Tuning a minibinder against a DJ-1/PfpI family protein

A leucine on a surface helix stood out at this binding site, an oily side chain in a neighbourhood rich in aspartate and glutamate. It belonged to the target, a DJ-1/PfpI family protein from a Planctomycetota bacterium. Nothing here was measured at the bench: the structures and all effects on binding came from a model.

The target sequence: MTHPTCLVLLNPGAEEIETMAVADILVRAGVSVTIAATAGGAIRGSRELPLAADTTLPEVADDPFDCIYLPGGMGSADHACNDLAVQNIIAKQLAGSGILAIICASPKALLPKGLGKGRTVTCYPALRDLVEPEVGKWLDQPVVWDGNLVTSQGPGTAMELGFHLAARLCGVEVAQQVAKDMLLTWAPA

The starting minibinder, 88 residues long: MRFRLRRLRGRLGRRGLRRYLREYFRERRERYIRRAIEDLAELRAEIVASGKAGDPAAIAYFNQQVQNYIDRYPAQVAWQDAVLEALQ

Co-folded model of the target and the binder:
């Protein structure tokens, strides 16, 4: 049996809610989720909670993924901007047919290689002034799709992003059942 | 890549298991090293092509990327070596 695949890029300083909520929803939907560390040693999120990874990014960077997910957190976003392995894999994913999903502060990671040019995105609203000049359009919406790129705004929109991803990877009915099992209601826009 | 045994039936002797895991760990290490070399070589080529081979900021960035790959790697190797040693 073949399952959709998602790689979660776990940077130091990752936002814990955004990391775990999206990963949790995708696992519930039947997605094969791999969490890859982008730094050595123990990784702590933006609230100093310990987070664990399955592997390191270079070990899996040549494998194809139906979705690559970059959680937010200011430290995580800064790491993603400056880490060669992260920059290479998000560029590769965006150039291909798989989904690149980015939330909160982490849409700024599109800027170093100009990956956001011409794209419609959102981000954590406080970072709008940084991101908007470097993309095609910025929208004040919880979840914004532009082809294979999807962006979202923060921990309060993380579950909605998760359901959007589950629907795209596994089908709307699967996403709605996952939401129901989590005592939520979700419907596509 | 994740470790996957699809079927485990009968007896797998200590030496057979060690050989299998040695090859599995070797492949993972080779993938890591290959990706690191490819990423760093491409970065170096970009720095040279942009005329920044002597630029202190570009050199510092390159050195930091090398260090990042070094720092990530030892955590994996120590565990793999311990497993292979235990199976000797």
């Amino acid at each position: 049996m073949t399952h959709p695949t998602c790689l979660v890029l776990l940077n130091p300083g990752a936002e814990e809610i955004e990391t775990m909520a999206v990963a949790d929803i995708l696992v519930r939907a039947g997605v094969s989720v791999t969490i890859a560390a982008t730094a050595g040693g123990a990784i702590r999120g933006s609230r100093e909670l310990p987070l664990a990874a399955d592997t390191t990014l270079p070990e899996v960077a040549d494998d194809p993924f139906d979705c690559i997910y970059l959680p937010g957190g200011m430290g995580s976003a800064d790491h993603a901007c400056n880490d060669l392995a992260v920059q290479n894999i998000i560029a590769k994913q965006l150039a291909g047919s798989g989904i690149l999903a980015i939330i909160c502060a982490s849409p700024k990671a599109l800027l170093p290689k100009g990956l956001g040019k011409g794209r419609t995105v959102t981000c954590y609203p406080a970072l709008r002034d940084l991101v908007e000049p470097e993309v095609g359009k910025w929208l004040d919406q919880p979840v914004v799709w532009d082809g294979n790129l999807v962006t979202s705004q923060g921990p309060g929109t993380a579950m909605e992003l998760g359901f959007h991803l589950a629907a795209r990877l596994c089908g709307v009915e699967v996403a709605q059942q996952v939401a129901k099992d989590m005592l939520l209601t979700w419907a596509p826009a | 890549m994740r470790f996957r045994l699809r079927r485990l039936r009968g007896r797998l002797g200590r030496r057979g298991l060690r050989r299998y895991l040695r090859e599995y760990f070797r492949e993972r290490r080779e993938r890591y090293i290959r990706r690191a070399i490819e990423d760093l070589a491409e970065l170096r080529a970009e720095i040279v092509a942009s005329g920044k081979a002597g630029d202190p900021a570009a050199i510092a960035y390159f050195n930091q990327q090398v260090q990042n790959y070094i720092d990530r790697y030892p955590a994996q190797v120590a565990w793999q070596d311990a497993v292979l040693e235990a199976l000797q």

The starting design met the target mainly through its second and third helices. Binder Asp39, Leu43 and Gln65 gathered around that leucine, target Leu84, while binder Tyr32 and Tyr69 rested against target Pro58. Binder arginines paired with target Asp54, Glu59, Asp62, Asp63 and Asp83. At each step, a script made one swap in the incumbent, the best design so far.

Step 1. Swapping binder Leu43 to Ile was predicted to impair binding. The leucine, on the second helix, had lain against target Leu84, and with isoleucine the binder could not be placed reliably. Isoleucine is just as oily but branches closer to the backbone, so shape probably mattered here. The starting design remained the incumbent.

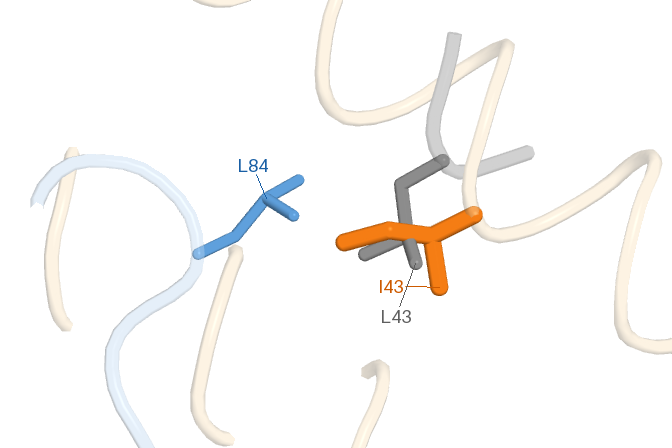
Binder Leu43 to Ile beside target Leu84, with the old side chain in gray, the new one in orange and the target in blue. In every panel, a dashed line is a polar contact in that particular model; the discussion ignores those that don't recur across predictions.

Step 2. With Tyr61 to Ile, on the third helix, the binder was predicted to bind worse. The tyrosine had hydrogen-bonded to the backbone of target Asn82. The variant gave no trustworthy complex to inspect, but isoleucine has neither the reach nor the hydroxyl for that bond, a plausible cause. Tyrosine stayed.

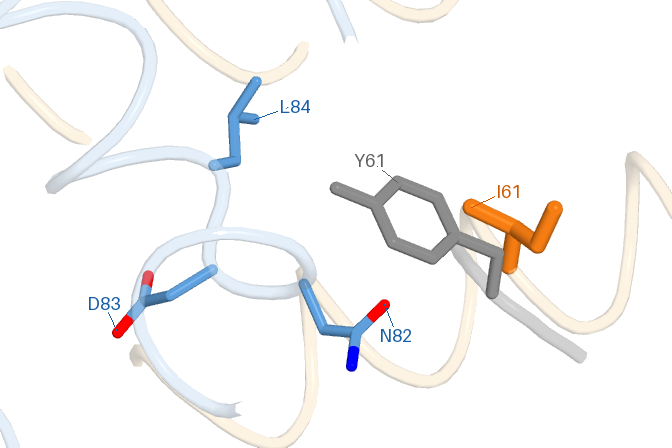
Binder Tyr61 to Ile, with target Asn82, Asp83 and Leu84.

Step 3. Arg2 to Asn, in the binder's opening loop, was predicted to improve binding and gave a new incumbent. The arginine had formed a salt bridge with target Asp54, whereas asparagine made no lasting contact. Elsewhere, binder Arg28 gained a hydrogen bond to the backbone of target Glu59, and binder Tyr32 stopped touching that glutamate. These shifts did not clearly explain the gain, though the salt bridge appeared dispensable.

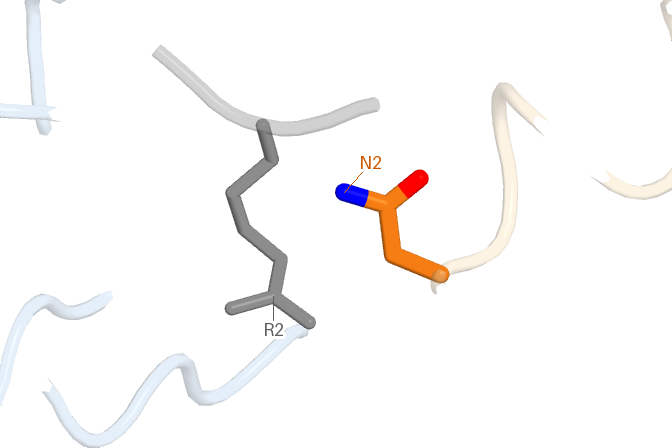
Binder Arg2 to Asn, with the old binder laid onto the new pose and no target residue near enough to draw.

Step 4. Changing binder Asn68 to Ser was predicted to impair binding, and the swap was dropped. This third-helix asparagine had only grazed target Asp83, yet with the shorter serine the binder's placement became uncertain. So faint a contact offered little explanation.

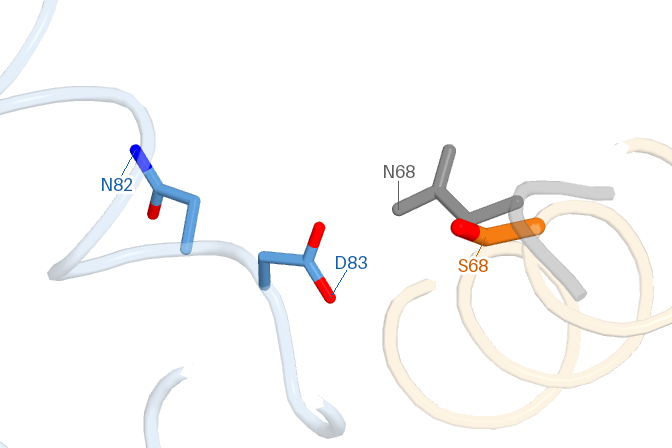
Binder Asn68 to Ser, near target Asn82 and Asp83.

Step 5. The binder carrying Leu43 to Met was predicted to bind far worse and was set aside. As with isoleucine, no dependable arrangement emerged. Methionine is longer and more flexible than leucine, and the two results together suggested that the contact with target Leu84 depended on leucine's shape as well as its oiliness.

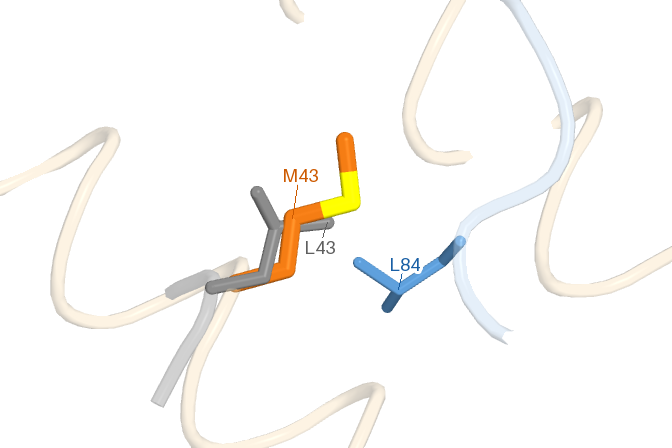
Binder Leu43 to Met, beside target Leu84.

Step 6. Arg72 to Gln, on the binder's third helix, was predicted to improve binding greatly and was carried forward. In the incumbent, the arginine had hydrogen-bonded to the backbone of target Thr38, leaned on target Pro58 and formed a salt bridge with target Asp83. Glutamine gave up only the salt bridge. Meanwhile, binder Tyr32 came to rest on target Ala61, and binder Arg35 bonded to that alanine's backbone. A shorter, neutral side chain may have let the helices settle more snugly.

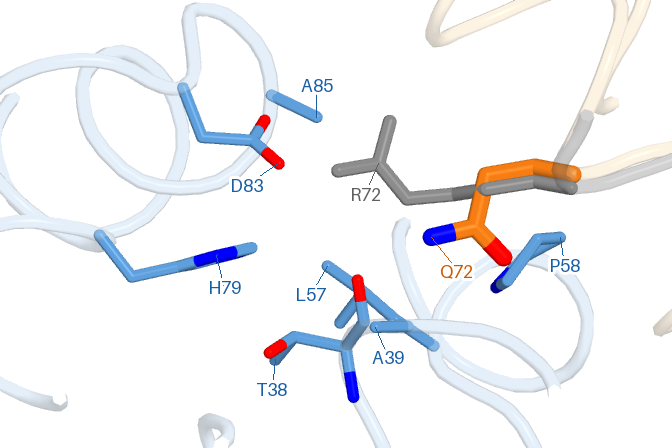
Binder Arg72 to Gln, among target residues including Thr38, Pro58 and Asp83.

Step 7. Predicted binding hardly moved with binder Ala45 to Arg. Neither side chain made steady contact with the target from this second-helix position, so the added positive charge apparently found no acidic partner. The incumbent stood.

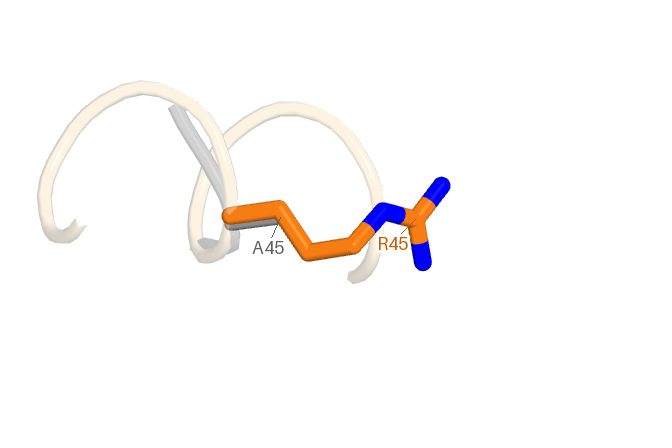
Binder Ala45 to Arg, with no target residue close enough to show.

Step 8. Replacing binder Phe25 with Trp was predicted to impair binding severely, so phenylalanine stayed. From the second helix it had just brushed target Glu59, and with tryptophan the model could not settle on a complex. The larger ring may have crowded the target or the binder's own helices, but the contacts left the cause open.

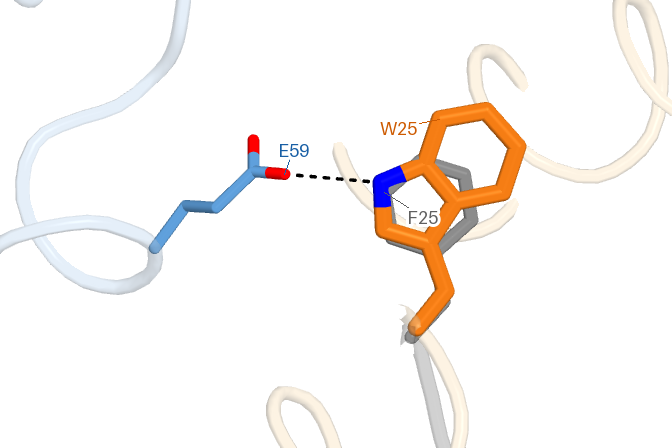
Binder Phe25 to Trp, near target Glu59.

Step 9. Tyr69 to Arg gave a binder that was predicted to bind far worse, and it was discarded. The third-helix tyrosine had pressed against target Leu84 and Ala85, which arginine only skimmed. Binder Asn68 gained a hydrogen bond to target Asp83, but the contacts with target Ala61 won in step 6 disappeared. A flexible, charged chain was probably a poor substitute for a ring on this nonpolar patch.

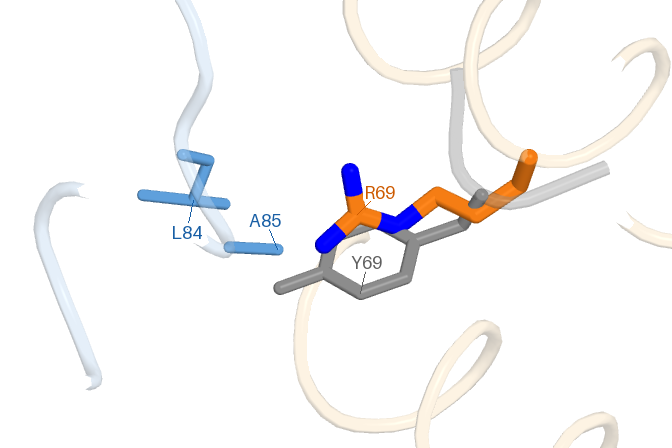
Binder Tyr69 to Arg, with target Leu84 and Ala85.

Step 10. Shrinking binder Trp79 to Ser was predicted to impair binding sharply. The tryptophan, on the third helix, had covered target Thr55, Thr56 and Glu59 and hydrogen-bonded to the backbone of target Asp54. Serine held on to none of them. The binder shifted, and its Arg28 and Arg31 rearranged their bonds to target Glu59 and Asp63, apparently without making up for the missing ring. Tryptophan was retained.

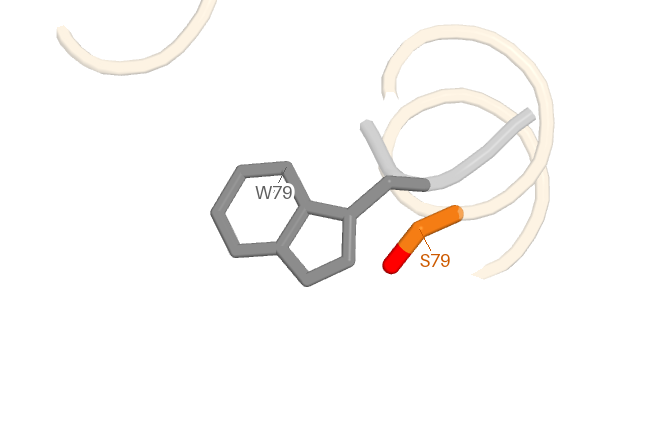
Binder Trp79 to Ser, with the old binder overlaid on the new pose and no target residue within drawing range.

Step 11. With Gln80 to Arg, the binder was predicted to bind far worse, leaving the incumbent in place. The glutamine had lain against target Glu59 and hydrogen-bonded to it. Arginine might seem a natural partner for glutamate, yet it made no stable target contact, and it was binder Arg28 that paired with target Glu59, abandoning target Asp63. Glutamine's length and geometry seemed to count for more than an opposite charge.

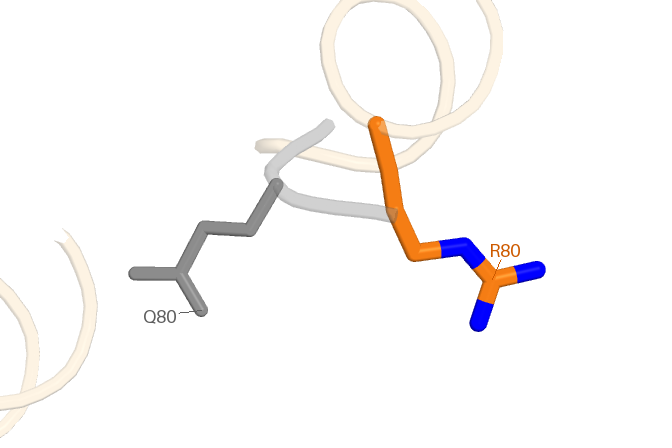
Binder Gln80 to Arg, with the old binder superposed on the new pose and no target residue near enough to appear.

Step 12. Binder Glu42 to Phe left predicted binding about the same and was not kept. The second-helix glutamate had lightly touched target Asn88, and the ring found no steady partner. Binder Glu46 also lost a salt bridge to target Lys113, which suggested that this edge of the interface contributed little.

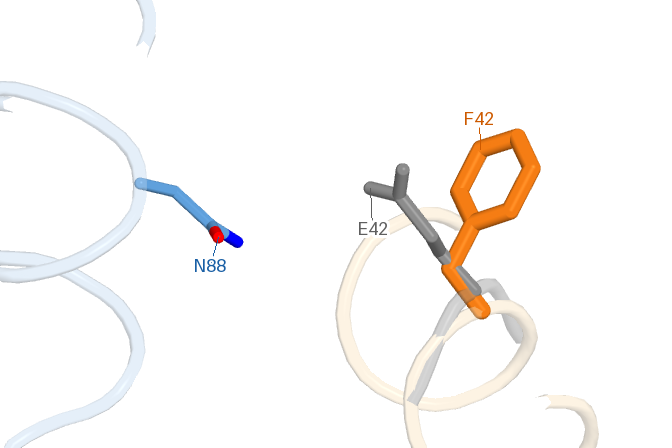
Binder Glu42 to Phe, near target Asn88.

Step 13. The binder with Tyr24 to Ile was predicted to bind about as well as the incumbent, which stayed. Neither residue engaged the target consistently from this spot on the second helix. Binder Arg28 traded its bonds to target Asp63 and the backbone of target Glu59 for a salt bridge with that glutamate. The same trade had occurred in steps 10 and 11, so it was unlikely to explain those losses alone.

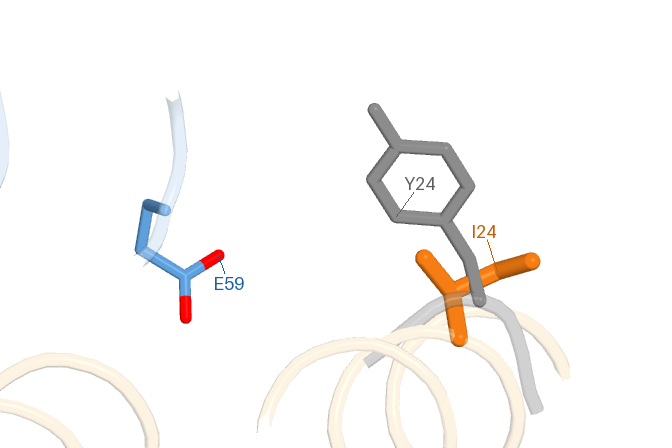
Binder Tyr24 to Ile, with target Glu59.

Step 14. Gln65 to His, on the binder's third helix, was predicted to impair binding heavily and was rejected. Like glutamine, histidine hydrogen-bonded to the backbone of target Asn82 and Leu84 and sat against the leucine, and it added packing with target Asn82 and Asp83. However, binder Tyr61 lost its packing against target Asn82, and binder Tyr32 came off target Ala61. The rigid ring may have fitted locally at the expense of the wider interface.

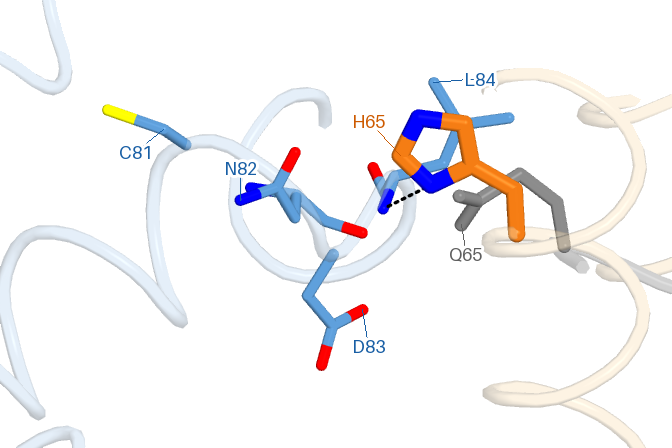
Binder Gln65 to His, with target Cys81, Asn82, Asp83 and Leu84.

Step 15. Enlarging binder Tyr32 to Trp was predicted to improve binding, and this design became the incumbent. From the second helix, tryptophan kept the tyrosine's contacts with target Pro58 and Ala61 and also reached target Ala85. Binder Tyr69 gained a hydrogen bond to the backbone of target Ala85, while binder Arg31 left target Asp62 for a salt bridge with target Asp63. The broader ring probably covered these small nonpolar residues more fully.

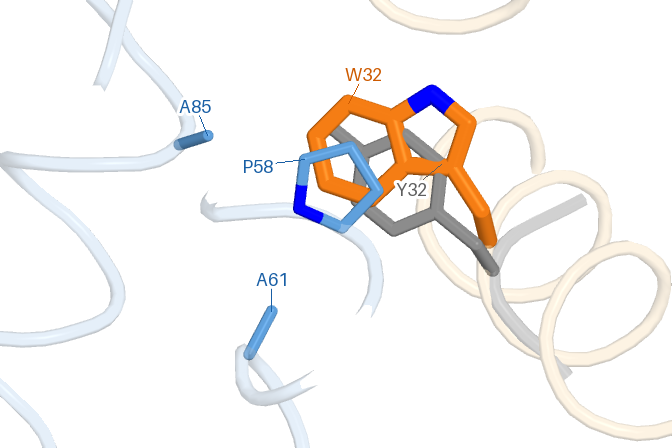
Binder Tyr32 to Trp, with target Pro58, Ala61 and Ala85.

Step 16. No real change in binding was predicted for binder Gly10 to Glu. This first-helix position had no regular contact with the target before or after. Glutamate generally suits a helix better than glycine does, but no benefit showed, and the swap was left behind.

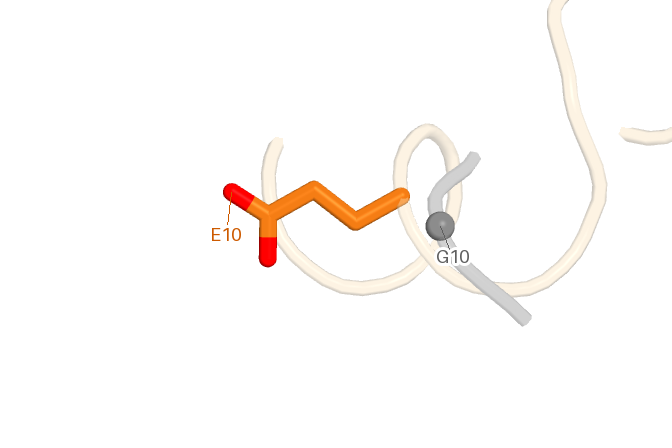
Binder Gly10 to Glu, with no target residue close enough to draw.

Step 17. Reversing a charge with binder Arg34 to Glu was predicted to leave binding much as it was. Neither second-helix side chain held a target contact. Nearby, binder Arg31 lost its salt bridge to target Asp63 at little apparent cost. The incumbent was unchanged.

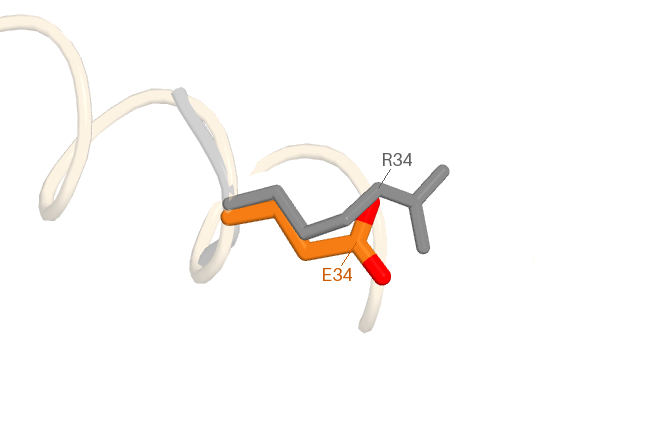
Binder Arg34 to Glu, with no target residue in drawing range.

Step 18. Binder Arg28 to Lys made little difference to predicted binding and was not adopted. Lysine reproduced the arginine's contacts, lying along target Glu59, bonding to its backbone and pairing with target Asp63. Binder Arg31 again lost its own bridge to that aspartate. Either long, positive side chain seemed to serve here.

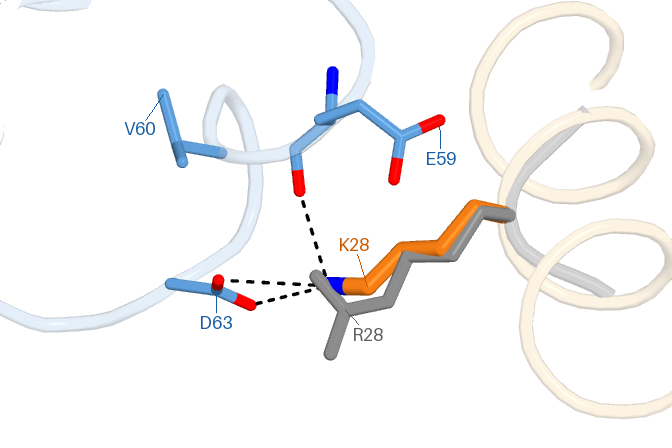
Binder Arg28 to Lys, with target Glu59, Val60 and Asp63.

The best design overall was the incumbent from step 15, which carried Arg2 to Asn, Arg72 to Gln and Tyr32 to Trp. It was predicted to bind far better than the starting design, and its interface was modelled with confidence.

The final sequence: MNFRLRRLRGRLGRRGLRRYLREYFRERRERWIRRAIEDLAELRAEIVASGKAGDPAAIAYFNQQVQNYIDQYPAQVAWQDAVLEALQ

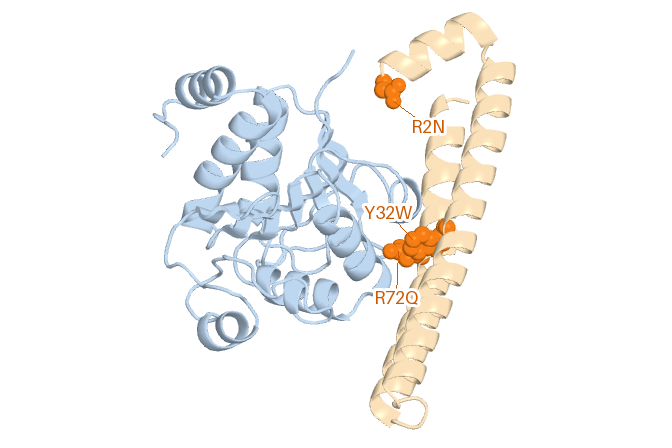
The whole final complex, with the target in pale blue, the binder in pale orange and the changed binder side chains Asn2, Trp32 and Gln72 as orange spheres.

Against this target, the predictions favored well-fitted nonpolar and aromatic side chains at the centre of the interface. Binder Leu43 met target Leu84, binder Tyr69 covered target Leu84 and Ala85, and binder Trp32 spanned target Pro58, Ala61 and Ala85. Binder Trp79 lay over target Thr55, Thr56 and Glu59. Around these, they favored neutral hydrogen bonding through glutamine: binder Gln65 to the backbone of target Asn82 and Leu84, binder Gln72 to the backbone of target Thr38, and binder Gln80 to target Glu59. Arginine or lysine suited binder position 28. Binder Arg35, Asp39 and Gln76 also made contacts but were never varied.

The predictions argued against reshaping binder Leu43, removing the rings at binder positions 61, 69 and 79, or putting histidine at 65. Even at light contacts, enlarging binder Phe25 or shortening binder Asn68 was disfavored. Nor did the acidic surface reward positive charge everywhere: at binder positions 2, 69, 72 and 80, a neutral residue was predicted to bind better than arginine.